Researcher: The target is acyl carrier protein from Pseudomonas: MPARNSIDSSSKESMRAAIEIKVREVVSEVSGEDVRKVRLDSSLVSLDCEDNVEEIADAIQDEFDLDQIDDDVVEGWRTVGDICRYVLKYP

The starting minibinder is: SFLKGFARVAIEIVQRVIYAYKNKGEIPSVSEAQIFINLVEPLIKRLQAMPELDEEEKEQLKQLQSDLPDLNIILKAALN

In silico complex, binder last:
Amino acid sequence: MPARNSIDSSSKESMRAAIEIKVREVVSEVSGEDVRKVRLDSSLVSLDCEDNVEEIADAIQDEFDLDQIDDDVVEGWRTVGDICRYVLKYP
Amino acid sequence: SFLKGFARVAIEIVQRVIYAYKNKGEIPSVSEAQIFINLVEPLIKRLQAMPELDEEEKEQLKQLQSDLPDLNIILKAALN
């Protein structure tokens, strides 16, 4: 559902969109699933990624030039959206 | 740094879109084209505002500045 933002957030929306595009691609590559099936609400277990979550974390660190992500954070990821929210909070 | 990593991601996405347009005639939707422009313009402004850029940041700025005209051409194509 489209919503009209009363605050100018077009730059933030574009940042979020780019992060979502790249994260979905990383998950698609690690899982072997078609990127069109990789949605933000997709469960990592459903994508058969539970055993590959560390590979996903490594790829995200490389793509976004991030410090190593704490094991506890990675182990807490349940959906693709969880990964996106993590990247969005990075300074 | 996040700025460098994010700029790298943005350039990769944008260059894929530009390549698809120039070589395959693929035109994104108007809203997608606008997303890419709104991604690139603030990055250019942020990099230009830095007092000093390292070599990677200089290359990123140059690439983003080069890509922006192509994105505007793509937006015009999407509007037609």

Modeller: Every structure and binding outcome here is a computed prediction, not a measurement.

Researcher: In the binder's first helix, E12 forms a salt bridge with target K22, near E25 and E63, while I13 rests against target A18 and I21. Is E12D with I13R predicted to be an improvement?

Modeller: No, a large step backward, with no reliable bound pose. Arginine may put charge against a nonpolar patch, and the shorter aspartate may struggle to reach K22.

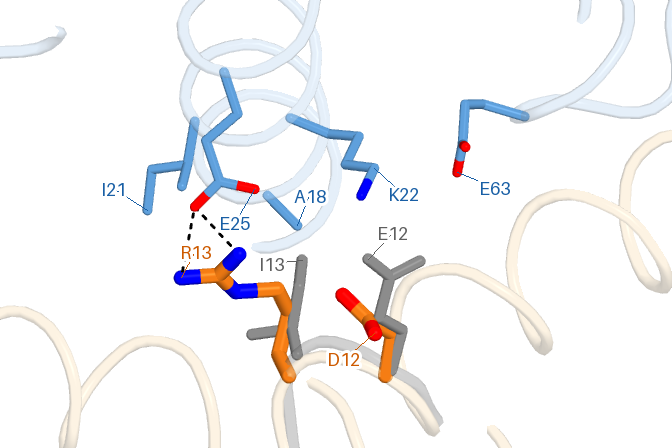
E12D and I13R near target A18, I21 and K22, with old side chains gray, new ones orange and target residues blue. The close-ups each come from a single predicted structure, whose polar contacts are dashed; a bond that most other predictions lack is treated as absent in the text.

Researcher: Binder F6 lies against target M15, A18 and I19; K45, in the second helix, has no stable contact. Does F6M with K45N enhance predicted affinity?

Modeller: Yes, and this mutant becomes the current lead. M6 keeps M15 and I19 and reaches target F64, while N45 stays unengaged. Flexible methionine plausibly fits this hydrophobic patch better than a rigid ring.

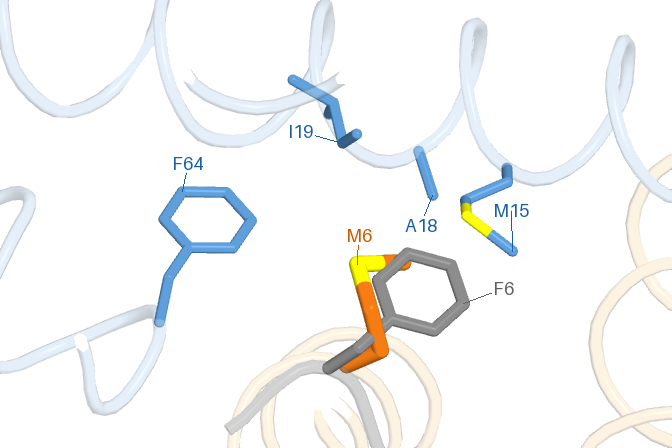
F6M with target M15, A18, I19 and F64.

Researcher: Binder F2 contacts target M15, L66 and Y90, and L39 meets target S14 and A18. Say we make F2M and L39I: predicted gain, loss or no real change?

Modeller: A large loss. M2 touches V87 and Y90 instead. I39 keeps its partners, but binder I35 loses target S14. Losing the ring or branching close to the backbone could each disturb the fit.

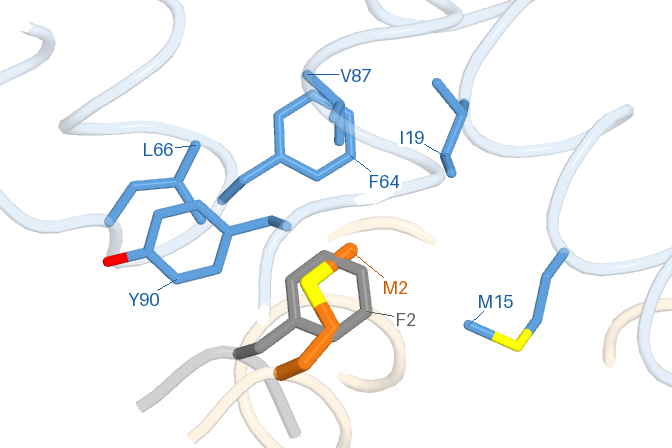
F2M with target M15, L66, V87 and Y90.

Researcher: Binder I13 covers target A18 and I21, and N38 hydrogen-bonds to target S10. What is the predicted outcome of I13W with N38L?

Modeller: A sharp reduction, leaving no credible pose. Tryptophan may be too bulky there, and leucine's side chain cannot hydrogen-bond.

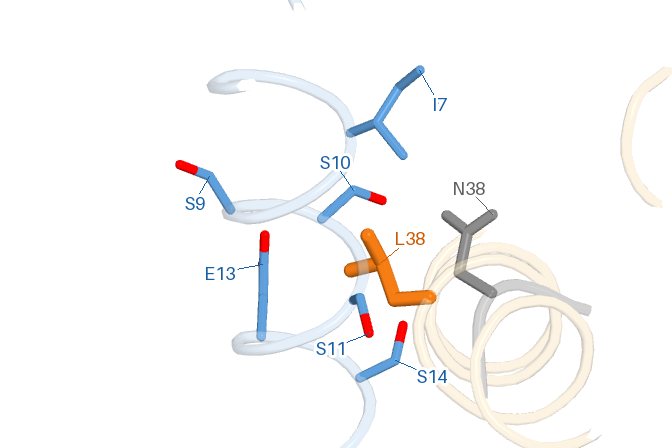
N38L, laid onto the earlier design's pose, near target S10, S11 and S14.

Researcher: Binder M6 touches target M15, I19 and F64, while I35 sits against target S14 with a backbone hydrogen bond. Would M6V with I35Q be expected to bind less well?

Modeller: Yes, much less well. V6 retains only M15, and Q35 trades S14 for target A17. Valine seems too short to span the patch, though either change could be costly.

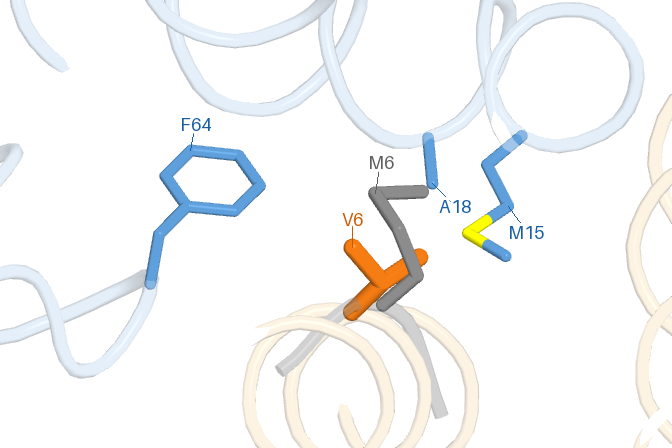
M6V with target M15, A18 and F64, the old binder laid onto the new pose.

Researcher: Binder E12 pairs with target K22 but is near acidic E63; R16 pairs with target E25 but is near basic K22. Are E12Q and R16P a predicted improvement?

Modeller: No, roughly equal, so neither is kept. Q12 hydrogen-bonds to K22 and E63, and P16 makes no lasting contact. Relieving the repulsions may offset losing the salt bridges.

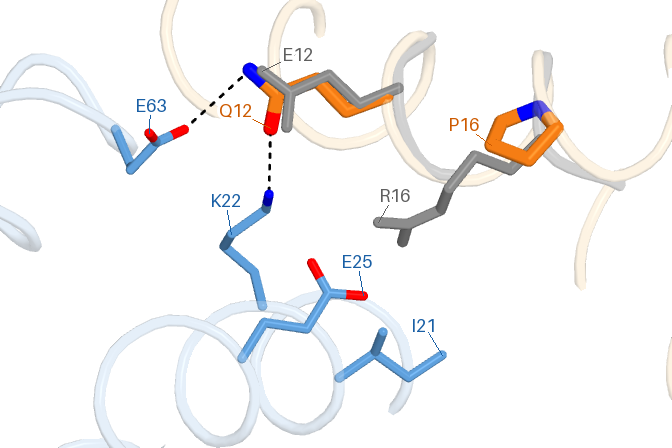
E12Q and R16P near target K22, E25 and E63.

Researcher: Binder G5 only grazes target E63, F64 and D65, and I35 holds target S14. Does G5L with I35V show enhanced computed affinity?

Modeller: No, greatly diminished, without a dependable pose. Leucine may overfill the space beside the first helix, or valine may give S14 too little support.

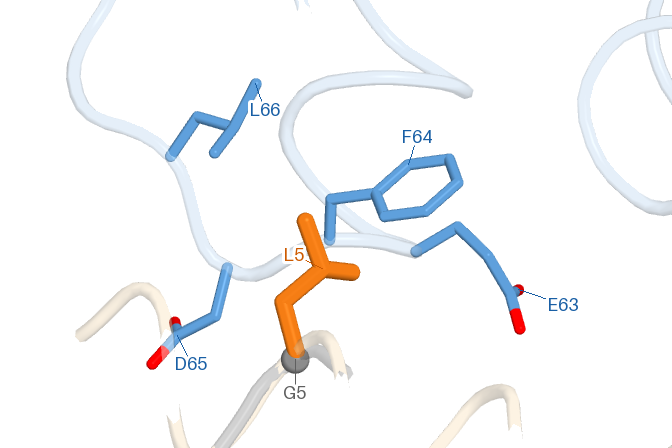
G5L, laid onto the earlier design's pose, near target E63, F64 and D65.

Researcher: Binder S1 makes a backbone hydrogen bond to target D65, and E12 pairs with target K22. With S1H and E12M, is the prediction a gain or a loss?

Modeller: A heavy loss. H1 merely brushes D65, and M12 leans on K22 without a charge to offer. Giving up polar bonds in both places is a plausible cause.

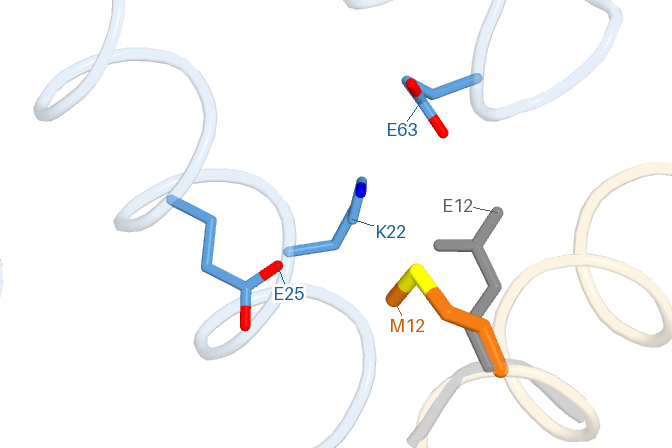
E12M with target K22, E25 and E63.

Researcher: Take binder E12, paired with target K22, and N38, bonded to target S10. What outcome is predicted for E12Y with N38S?

Modeller: A large reduction. Y12 turns to target E25, lying against it and hydrogen-bonding, while S38 hardly reaches S10. The new bond apparently cannot make up for those lost.

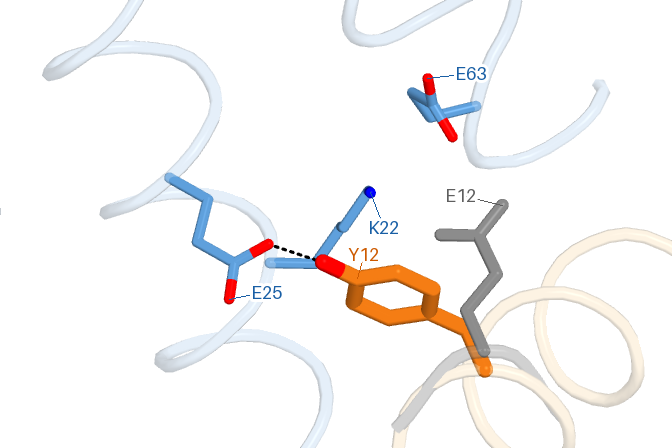
E12Y with target K22, E25 and E63.

Researcher: Binder E12 sits between target K22 and E63, and P42 rests on target S11. Would E12R with P42G be expected to bind less well?

Modeller: No, about as well, and the current lead stays. R12 forms a salt bridge with E63 but now faces the like charge of K22; G42 loses S11. With both charges nearby, position 12 can seemingly pair either way.

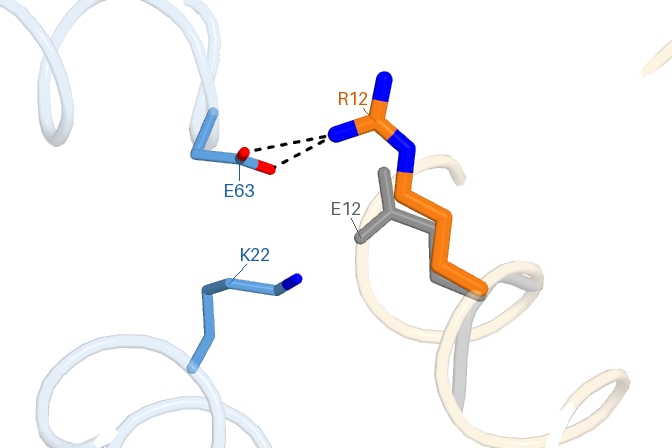
E12R with target K22 and E63.

Researcher: Binder F2 nestles against target M15, L66 and Y90, and L39 against target S14 and A18. Is F2Q with L39V predicted to improve matters?

Modeller: No, it is far worse, and no convincing pose emerges. Polar glutamine probably suits that hydrophobic site poorly, and valine shortens the reach from the second helix.

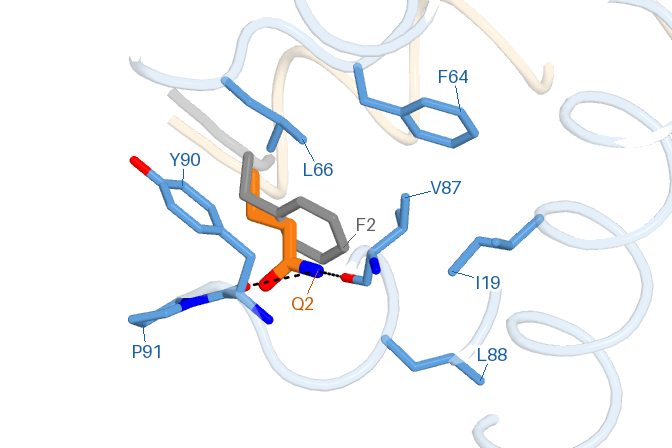
F2Q near target F64, L66, V87 and Y90.

Researcher: Binder M6 spans target M15, I19 and F64, and V9 touches target K22 and F64. Do M6L and V9I enhance predicted affinity?

Modeller: No, it falls steeply. I9 keeps both partners, but L6 holds only M15, as valine did. That suggests position 6 benefits from methionine's unbranched reach.

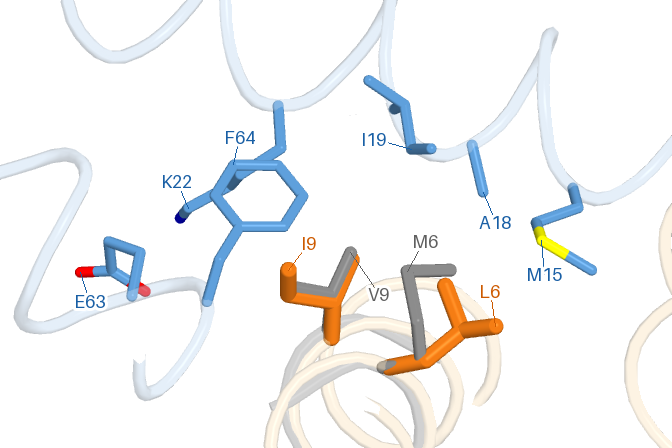
V9I and M6L with target M15, I19, K22 and F64.

Researcher: Binder P42 touches target S11, while M50, in a loop, has no regular contact. Say we introduce P42E and M50K: what does the prediction show?

Modeller: A gain, and both enter the current lead. E42 stays against S11 and adds a hydrogen bond, binder L39 picks up target M15, and K50 remains unengaged. The new bond may help, as may removing a proline from a helix, though M50K could contribute.

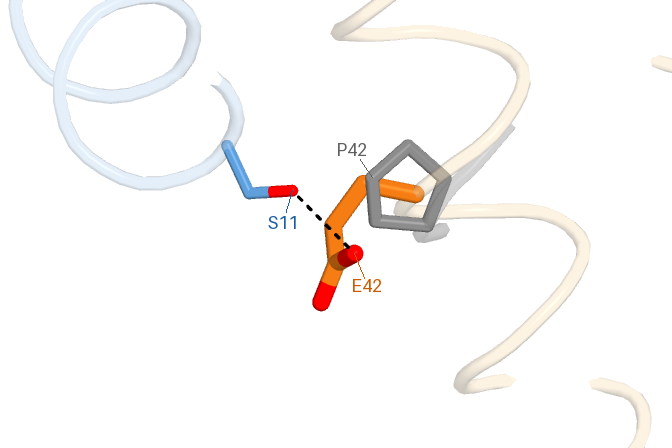
P42E with target S11.

Researcher: Binder V9 contacts target K22 and F64, and loop residue P51 has no steady partner. What is the computed outcome of V9I with P51E?

Modeller: No meaningful shift, so neither stays. I9 keeps the same partners, E51 finds none, and binder R8 gains a hydrogen bond to target E63's backbone. Isoleucine appears tolerated, pointing to M6L as the earlier problem.

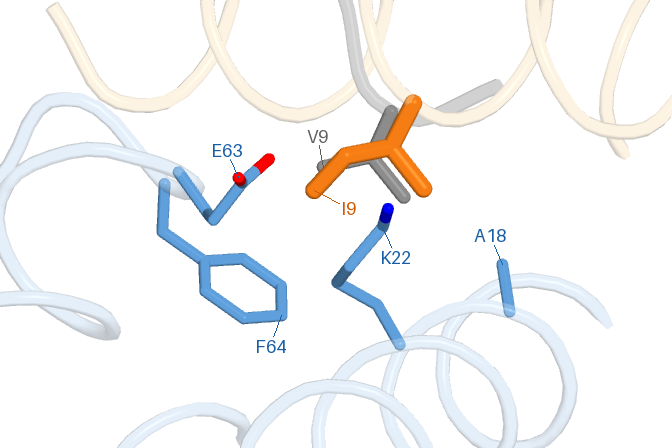
V9I with target A18, K22, E63 and F64.

Researcher: Binder S1 has its backbone bond to target D65, and R46 skims target M15 and P91. Would S1N with R46M be predicted to bind less well?

Modeller: Yes, less well. N1 hydrogen-bonds to D65, including backbone to backbone, and M46 settles against M15, although binder F2 loses target L66. The contacts don't clearly explain the decline.

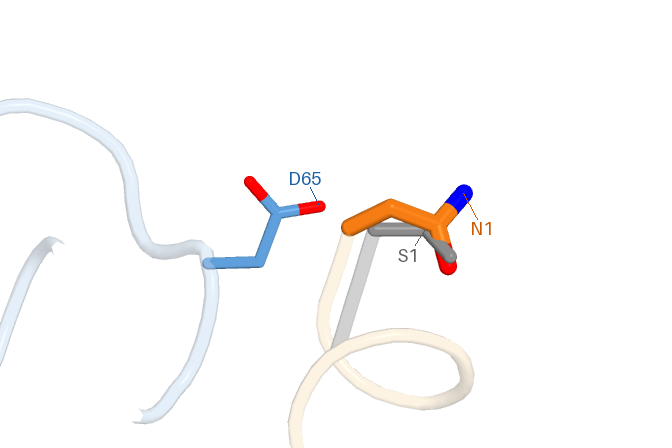
S1N with target D65.

Researcher: Neither binder N45 nor N72, in the third helix, holds the target. Is N45K with N72K a predicted improvement?

Modeller: No, roughly equal, and the current lead stands. Neither lysine engages the target. Since restoring K45 seems to matter little, F6M probably drove the earlier gain.

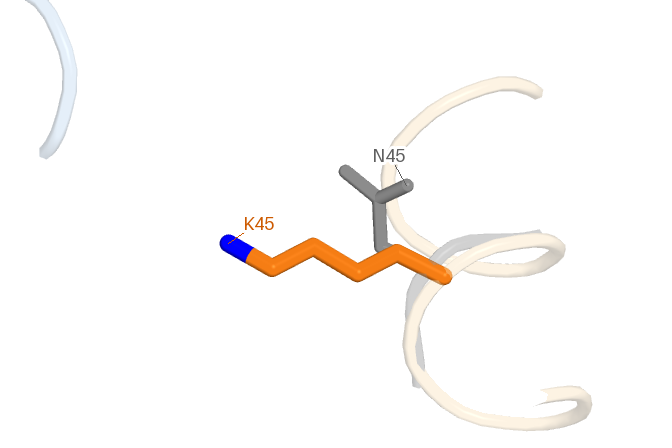
N45K, with no target residue close enough to draw.

Researcher: Binder G5 lightly touches target E63, F64 and D65, and V9 meets target K22 and F64. Does G5A with V9I show enhanced predicted affinity?

Modeller: Yes, and both join the current lead. A5 rests against F64, and I9 keeps its partners. Binder R8 gains a salt bridge and a backbone hydrogen bond with target E63, releasing D62, and binder E42 reaches target M15. V9I brought no gain before, so alanine likely matters, filling a small gap and steadying the helix, perhaps together with isoleucine.

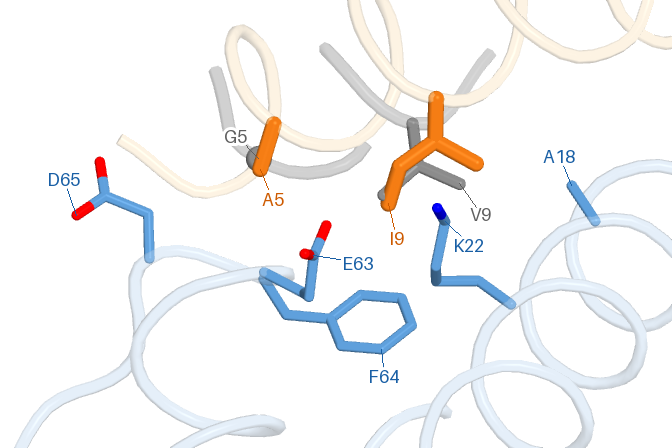
V9I and G5A with target K22, E63, F64 and D65.

Researcher: Binder F2 now lies against target F64, L66 and V87, and L39 against target S14, M15 and A18. With F2D and L39I, is a gain or a loss predicted?

Modeller: A large loss, with no trustworthy pose. Burying aspartate among hydrophobic residues is probably costly, but positions 2 and 39 always change together, so their effects cannot be separated.

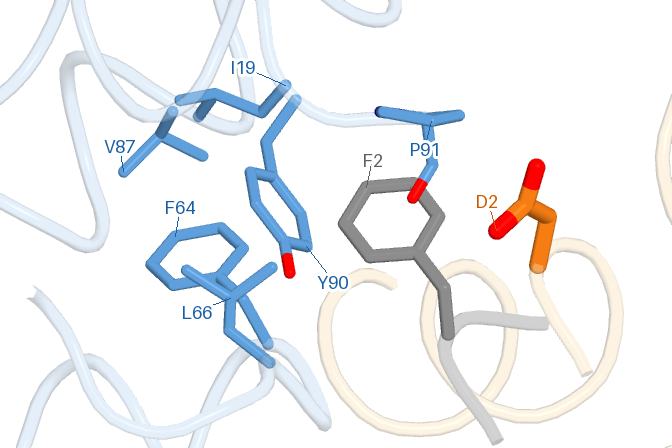
F2D near target F64, L66 and V87.

Researcher: Which design comes out best, and what does this target want?

Modeller: The best carries G5A, F6M, V9I, P42E, K45N and M50K, and is predicted to bind far better than the start: SFLKAMARIAIEIVQRVIYAYKNKGEIPSVSEAQIFINLVEELINRLQAKPELDEEEKEQLKQLQSDLPDLNIILKAALN

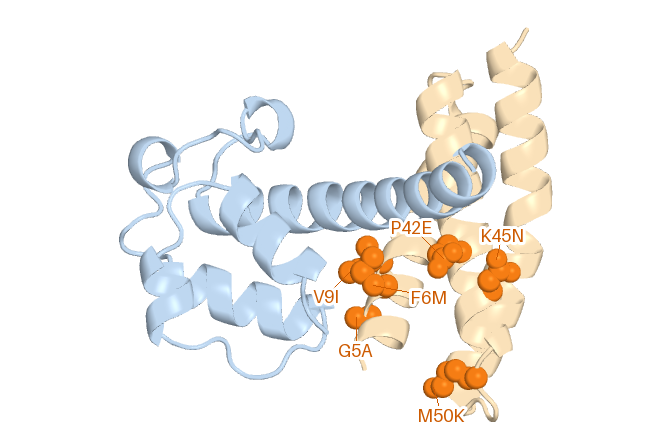
The final complex, with target pale blue, binder pale orange and side chains that differ from the start as orange spheres.

Modeller: The predictions favor a closely fitted hydrophobic core. In the binder's first helix, that means aromatic F2 against target F64, L66 and V87, small A5 beside F64, and flexible M6 across M15, I19 and F64. Medium aliphatic residues suit position 9, against target K22 and F64, and position 13, over A18 and I21. From the binder's second helix, I35, L39 and L43 together cover target S14, M15 and A18.

Around that core, they favor polar partners: binder S1 for target D65, R8 for E63, N38 for S10 and E42 for S11. Binder E12 and R16 pair with target K22 and E25 but look more negotiable, with glutamine or arginine tolerated at 12.

With the caution that every change comes paired with another, the predictions argue against polar residues at binder position 2, branched ones at 6 and bulk at 5. They also disfavor arginine or tryptophan at 13, methionine or tyrosine at 12, and replacing I35, N38 or L39.